The target was a bacterial endonuclease, or possibly one domain of it. The site lay across a set of beta strands and the neighbouring helices, and ran into a glycine-rich loop at the C terminus.

Target sequence: MYTVYIIQSEKNARYYIGYTHELENRLKYHNSGATRSTRPYRPWKIVYTEMFRTKKEAWLREHKIKSYKGGEAFKKLLLGGVA

The binder was a nanobody, which started as: EVQLVESGGGLVQPGGSLRLSCAASGRTSSIRILAWYRQAPGKGRELVAGILGYGDTYYADSVKGRFTISRDNAKNTLYLQMNSLRPEDTAVYYCAAGVYRLDPSGRGQPFDKMYWGQGTLVTVSS

Numbering runs sequentially along each chain and follows no antibody scheme. All the structures and effects on binding here came from computational prediction, and none was measured at the bench. The starting design, which served as the first lead, could not be placed reliably on the target.

The first mutant changed glycine 50 to lysine in CDR2, a position with no contacts that could be assigned. It ranked lower than the start. Its placement was also uncertain, so the structure offered no explanation.

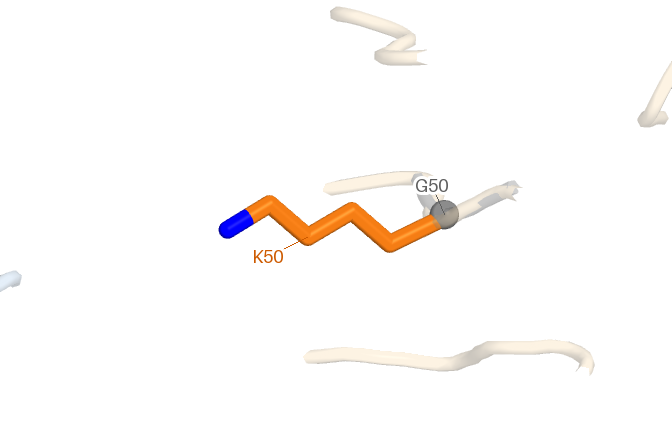
Glycine 50 to lysine, with the old binder laid onto the new pose, the old residue gray and the new orange; target residues, blue in close-ups, are too distant to appear. Only one of the repeated predictions is pictured each time, with dashes for its possible hydrogen bonds; only those that persist from model to model count as bonds in the text.

Again from the start, glycine 106 was changed to valine in CDR3. The modelled interface improved greatly, and this mutant became the current lead. The nanobody now docked in a defined way, yet Val106 made no consistent contact with the target. Valine may have restricted a flexible loop, but the contacts did not explain the gain.

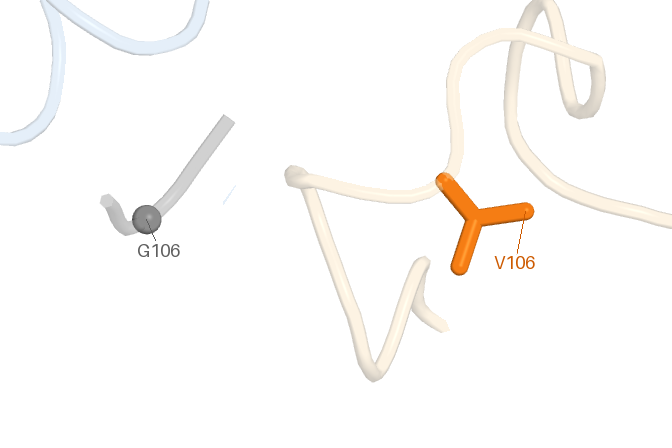
Glycine 106 to valine, with the old binder laid onto the new pose and no target residue near enough to draw.

Tyrosine 100, a CDR3 residue that only grazed the target's Ile46 and Val47, was next changed to isoleucine. This was predicted to weaken binding severely. The mutant had no dependable docking, a larger effect than the tyrosine's slight contacts could account for.

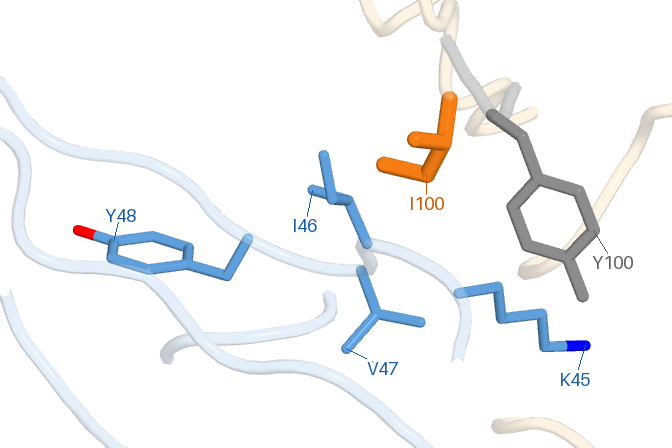
Tyrosine 100 to isoleucine, laid onto the earlier pose beside target Lys45, Ile46, Val47 and Tyr48.

A double mutant changed isoleucine 33 to serine in CDR1 and tyrosine 54 to asparagine in CDR2. Ile33 had rested against target Leu79, and Tyr54 against target Gln8 and Ala13. The pair ranked below the current lead, and its position on the target was uncertain. A polar serine may have been a poor neighbour for Leu79, though the two changes could not be separated.

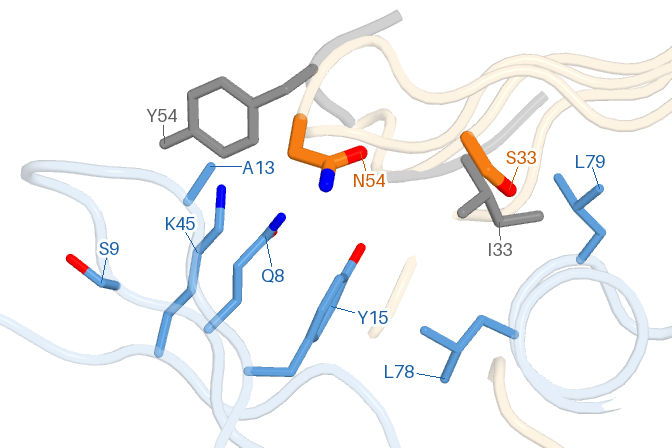
Tyrosine 54 to asparagine and isoleucine 33 to serine, with target residues including Gln8, Ala13 and Leu79.

Leucine 52 to valine in CDR2 was combined with serine 105 to threonine in CDR3. Leu52 had nestled against Lys75, Leu78 and Leu79 of the target's C-terminal helix, while Ser105 had no regular partner. The changes were predicted to be very harmful, and no reliable binding mode remained. The shorter valine perhaps failed to reach that largely hydrophobic surface, although an effect of the threonine could not be excluded.

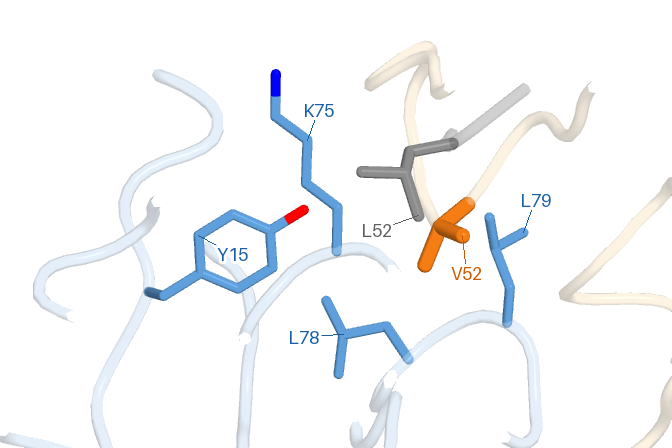
Leucine 52 to valine, with target Tyr15, Lys75, Leu78 and Leu79.

The next mutant changed tyrosine 59 to leucine in CDR2 and tyrosine 100 to glycine. Both rings had made only glancing contact, Tyr59 with target Glu72 and Tyr100 with target Ile46 and Val47. The modelled interface deteriorated. Neither new residue engaged the target steadily, and binder Lys64 lost its salt bridge to Glu72. Hydrogen bonds appeared from binder Arg32, Asp56 and Tyr58 to the target's Ile46 backbone, Tyr15 and Glu72 respectively, but apparently did not compensate.

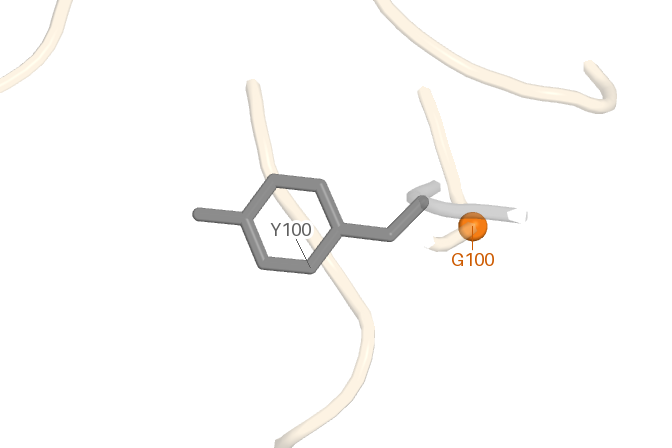
Tyrosine 100 to glycine, with the old binder laid onto the new pose and no target residue within drawing range.

Leucine 34 to isoleucine in CDR1 came together with leucine 52 to glutamate. Leu34 had just brushed target Leu79, on the helix where Leu52 sat. This was predicted to destabilize the complex strongly, and the nanobody could no longer be placed with confidence. Burying a carboxylate against leucines is costly, so I suspected Glu52, even with target Lys75 nearby, but it was not tested alone.

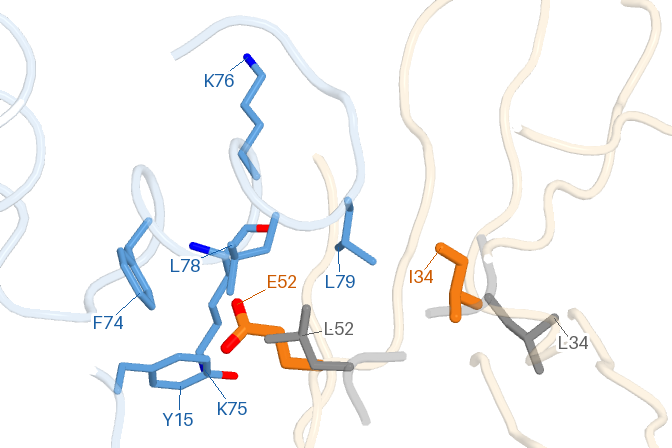
Leucine 52 to glutamate and leucine 34 to isoleucine, laid onto the earlier pose near target Tyr15, Lys75, Leu78 and Leu79.

Within CDR3, glycine 98 to arginine was paired with tyrosine 100 to isoleucine. Gly98 had made no lasting contact, and Tyr100 had skimmed target Ile46 and Val47. This mutant ranked far higher and became the current lead, with Val106 retained.

The nanobody shifted on the target. Arg98 lay against target Tyr48 and hydrogen-bonded to the backbone of Leu77 and Leu78, while Ile100 fitted against the target's Ile46, Val47 and Tyr48. Binder Arg32 bonded to the Ile46 backbone, binder Ile33 reached Leu78, and the backbone of binder Leu52 bonded to Gln8, though binder Pro104 left Glu24. Since Ile100 alone had ranked far lower in the same background, the arginine made the difference here. Its guanidinium group probably suited the carbonyls exposed at the end of the helix.

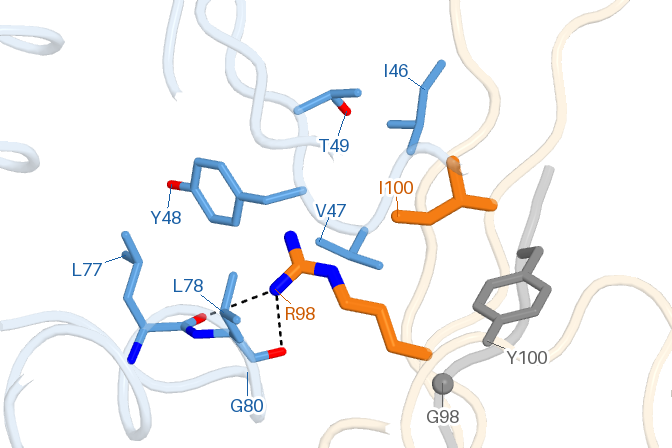
Glycine 98 to arginine and tyrosine 100 to isoleucine, with target residues including Ile46, Val47, Tyr48, Leu77 and Leu78.

Two CDR2 side chains were then enlarged, leucine 52 to tyrosine and tyrosine 54 to tryptophan. Leu52 still lay on the helix, and Tyr54 now covered target Lys11, Asn12 and Ala13, bonding to the Lys11 backbone. The combination was predicted to weaken binding. Tyr52 kept the helix contacts and added target Tyr15, but lost the backbone bond to Gln8. Trp54 spread over target Gln8 to Glu10, Ala13 and Lys45, and bonded to the Ser9 backbone. The extra bulk may have displaced its neighbours, because binder Asp56 and Thr57 lost their polar links to target Lys75, and binder Arg32 came off Val47.

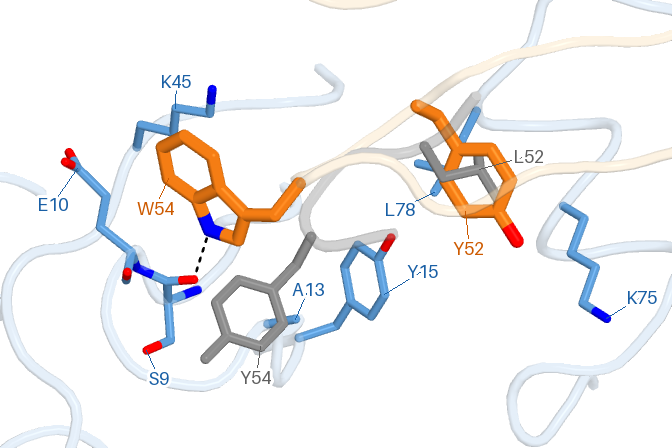
Leucine 52 to tyrosine and tyrosine 54 to tryptophan, with target residues including Ser9, Ala13, Tyr15, Lys75 and Leu78.

Aspartate 56 in CDR2, which formed a salt bridge with target Lys75, was changed to glutamine. The change was predicted to be harmless but no advantage, and it was not kept. Gln56 leaned on target Tyr15 and hydrogen-bonded to it, while binder Leu52 lost its backbone bond to Gln8. The gains and losses seemed roughly to cancel.

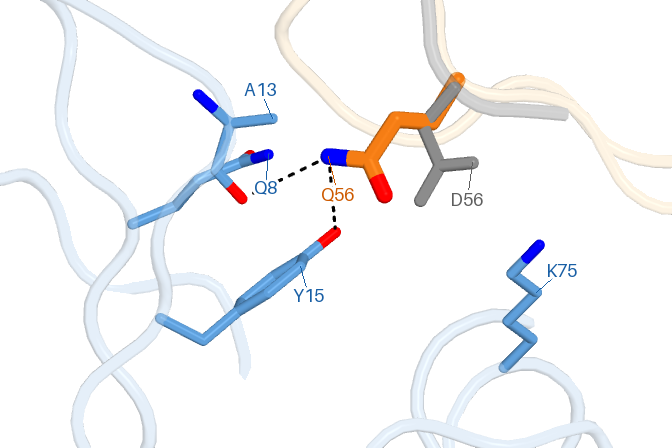
Aspartate 56 to glutamine, with target Gln8, Ala13, Tyr15 and Lys75.

Next came tyrosine 54 to glutamine with arginine 98 to valine, replacing the ring on target Lys11 to Ala13 and the arginine that spanned target Tyr48 and the helix end. The modelled interface deteriorated sharply, leaving no trustworthy pose. A valine side chain cannot donate hydrogen bonds, which was a plausible cause, although Gln54 may have contributed.

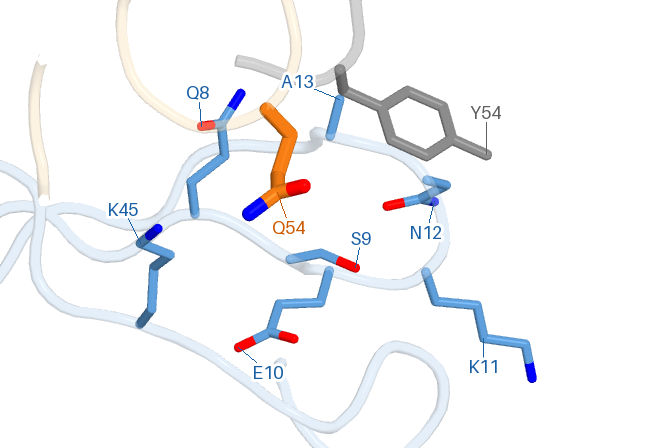
Tyrosine 54 to glutamine, with target Gln8 through Ala13 and Lys45.

Another mutant changed isoleucine 51 to leucine in CDR2 and arginine 98 to threonine. Ile51 had been in marginal contact with target Leu79, whereas Arg98 held the backbone of target Leu77 and Leu78. It ranked far below the current lead. Leu51 behaved much like the isoleucine, but Thr98 found no stable partner, and binder Asp112 lost its bond to the backbone of target Thr49. That pointed to the missing arginine as the likelier cause.

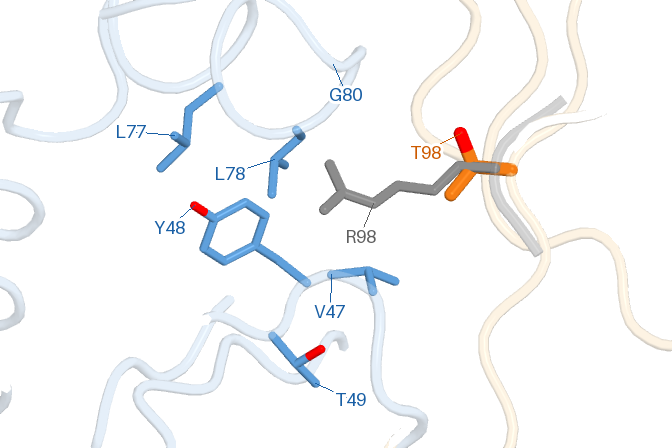
Arginine 98 to threonine, with target residues including Tyr48, Thr49, Leu77 and Leu78.

Tyrosine 54 to asparagine was then tried with aspartate 112 to asparagine in CDR3. Tyr54 had lain over target Lys11 to Ala13, and Asp112 had bonded to both the backbone and the side chain of target Thr49. A large destabilization of the complex was predicted. Asn112 preserved those bonds, while Asn54 touched only Ala13, and the backbones of binder Leu52 and Thr57 lost their bonds to target Gln8 and Lys75. Either a looser CDR2 or the loss of charge at 112 could have been responsible.

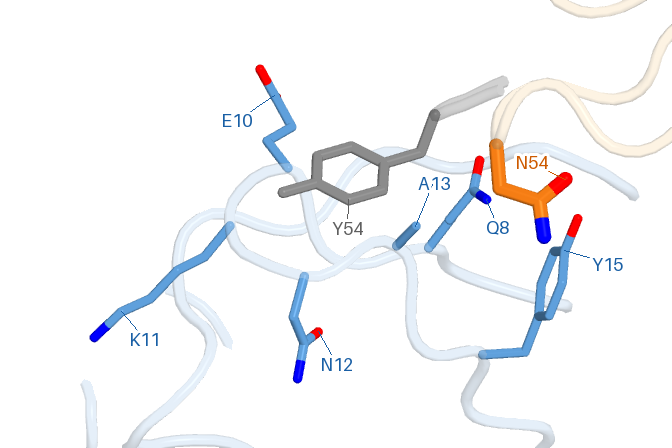
Tyrosine 54 to asparagine, with target residues including Gln8, Lys11, Asn12 and Ala13.

Tyrosine 54 to glutamine was also combined with arginine 98 to methionine, again altering the residues that met target Lys11 to Ala13 and the helix end. Predicted binding weakened greatly, and the docking became uncertain. Methionine offers much of arginine's length without its charge or hydrogen-bond donors, so reach alone may have been insufficient. The accompanying glutamine left that unproven.

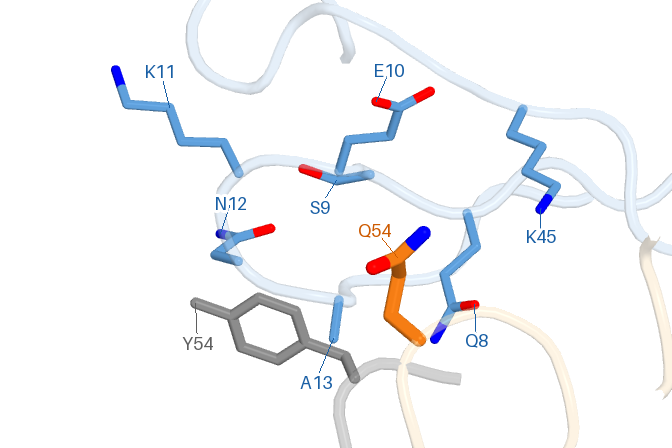
Tyrosine 54 to glutamine, shown beside target Lys45 and the stretch from Gln8 to Ala13.

Changing valine 106 to glycine restored the starting residue at a position that still had no steady contact. The mutant ranked about level with the current lead, which kept its valine. Gly106 lightly touched target Glu24. Whatever the valine had supplied earlier seemed dispensable once Arg98 and Ile100 were present.

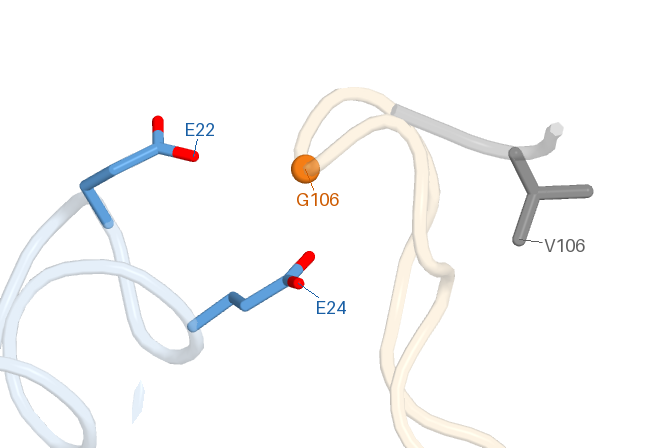
Valine 106 to glycine, with the old binder laid onto the new pose near target Glu22 and Glu24.

Methionine 114 in CDR3, which rested on target Gly80, was changed to threonine. This was predicted to be harmful. Thr114 made no persistent contact, and binder Arg98 lost its bond to the backbone of target Leu77. The long methionine probably both reached the target's loop and helped to position the arginine.

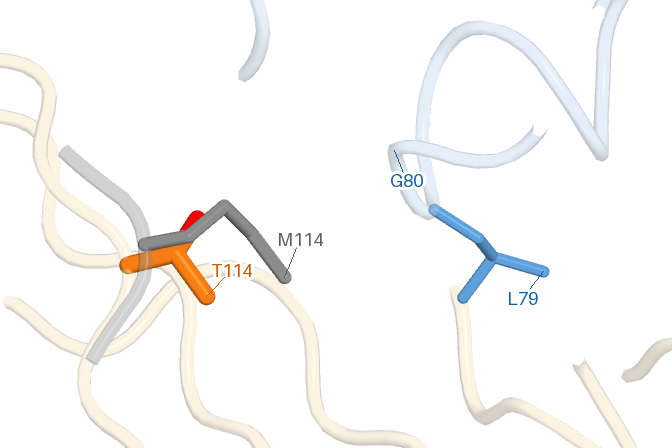
Methionine 114 to threonine, with target Leu79 and Gly80.

Isoleucine 33 to alanine was paired with tyrosine 54 to asparagine. Ile33 had pressed against target Leu78 and Leu79, and Tyr54 against target Lys11 to Ala13. The modelled interface improved, and both changes passed into the current lead.

Ala33 only grazed the two leucines, and Asn54 settled against target Gln8 and Ala13. Binder Tyr37, in the framework, gained hydrogen bonds to the backbone of target Gly80 and Gly81, while binder Leu52 and Asp56 gave up their bond to Gln8 and salt bridge to Lys75. A small nonpolar residue at 33 may have let the target's tail approach the framework. Asn54 had also appeared in lower-ranking mutants, so its effect was unclear, and neither change could be credited alone.

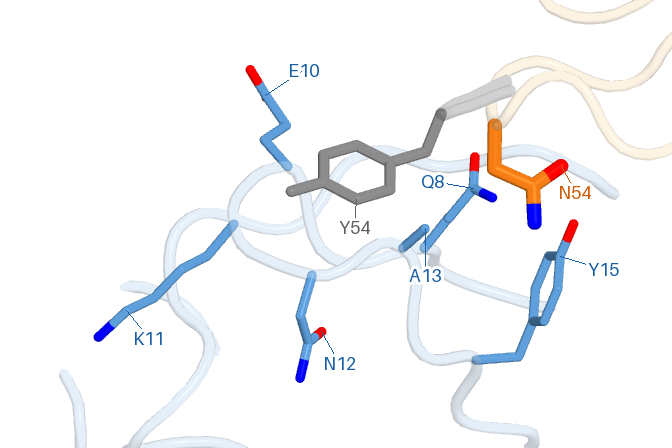
Tyrosine 54 to asparagine, among target Gln8, Glu10, Lys11, Asn12, Ala13 and Tyr15.

Threonine 57 to glutamine in CDR2 was tested with isoleucine 100 to phenylalanine. The Thr57 backbone had bonded to target Lys75, and Ile100 had covered target Ile46, Val47 and Tyr48. The mutant ranked lower. Gln57 scarcely met Lys75, and Phe100 contacted Ile46 and Thr49 but left Val47 and Tyr48. Binder Pro110 gained target Met51 as binder Leu102 lost Ile46, suggesting that the ring had altered how CDR3 lay along the strand.

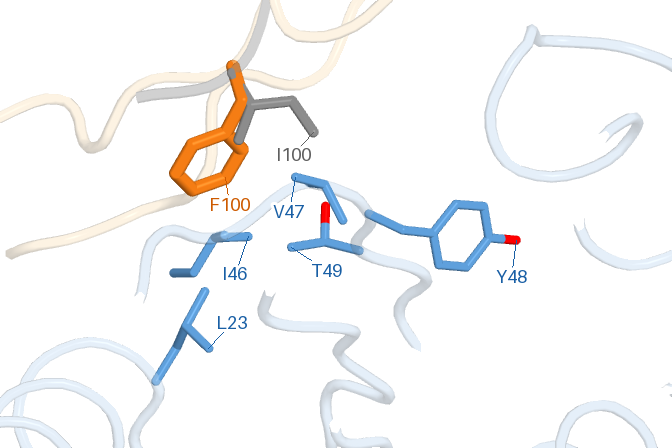
Isoleucine 100 to phenylalanine, with target Leu23 and Ile46 through Thr49.

Arginine 98 to threonine was combined with aspartate 112 to asparagine. Arg98 had engaged target Tyr48, Leu77 and Leu78, and Asp112 had held target Thr49. The pair was predicted to destabilize the complex. Thr98 made only faint contact with target Leu78 to Gly80, whereas Asn112 kept the Thr49 bonds and added Tyr48. Binder Leu102 came away from target Leu23, Glu24 and Ile46, and binder Arg32 approached the similarly charged target Lys45. New contacts from binder Asn54 to Tyr15 and from binder Pro110 to Ile46 apparently could not offset these costs and the loss of the arginine's hydrogen bonds.

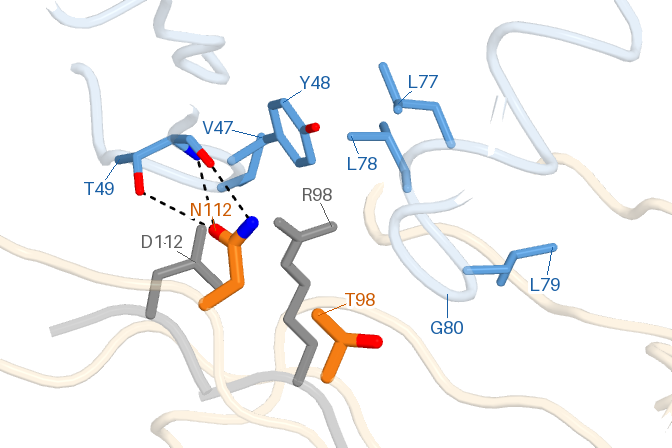
Arginine 98 to threonine and aspartate 112 to asparagine, with target Val47 through Thr49 and Leu77 through Gly80.

The best design overall carried isoleucine 33 to alanine, tyrosine 54 to asparagine, glycine 98 to arginine, tyrosine 100 to isoleucine and glycine 106 to valine. It ranked far higher than the start, and its interface was predicted with confidence.

Its sequence was: EVQLVESGGGLVQPGGSLRLSCAASGRTSSIRALAWYRQAPGKGRELVAGILGNGDTYYADSVKGRFTISRDNAKNTLYLQMNSLRPEDTAVYYCAARVIRLDPSVRGQPFDKMYWGQGTLVTVSS

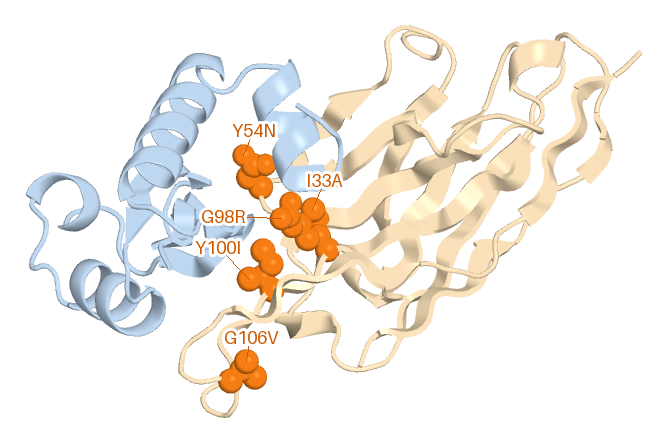
The whole final complex, with the target pale blue, the binder pale orange and the side chains that differ from the start as orange spheres.

The predictions favored a binder that held both the target's C-terminal helix and its strand from Lys45 to Met51. The clearest preference was for arginine at binder position 98, which linked Tyr48 on the strand to the backbone at the helix end. Along the strand, the favored design used aliphatic side chains at binder positions 100 and 102, with hydrogen bonds from Arg32 and Asp112 to the target's backbone. Isoleucine at 100 was favored only alongside the arginine.

On the helix, the preferred binder offered hydrophobic surface from Leu47, Leu52 and Tyr58, a backbone hydrogen bond from Thr57, and a salt bridge from Lys64 to target Glu72. Its Tyr37 and long Met114 met the glycine-rich tail, and the small Ala33 and Asn54 were favored as a pair. Several of these contact residues were never varied, so their roles rested on the modelled structure alone. Position 56 tolerated glutamine, and 106 tolerated glycine once CDR3 was anchored.

The predictions argued against shortening Met114 to threonine. They also disfavored every mutant that replaced Arg98, put a shorter, charged or aromatic residue at 52, put phenylalanine in place of Ile100, or neutralized Asp112, although each of those changes came with a second one.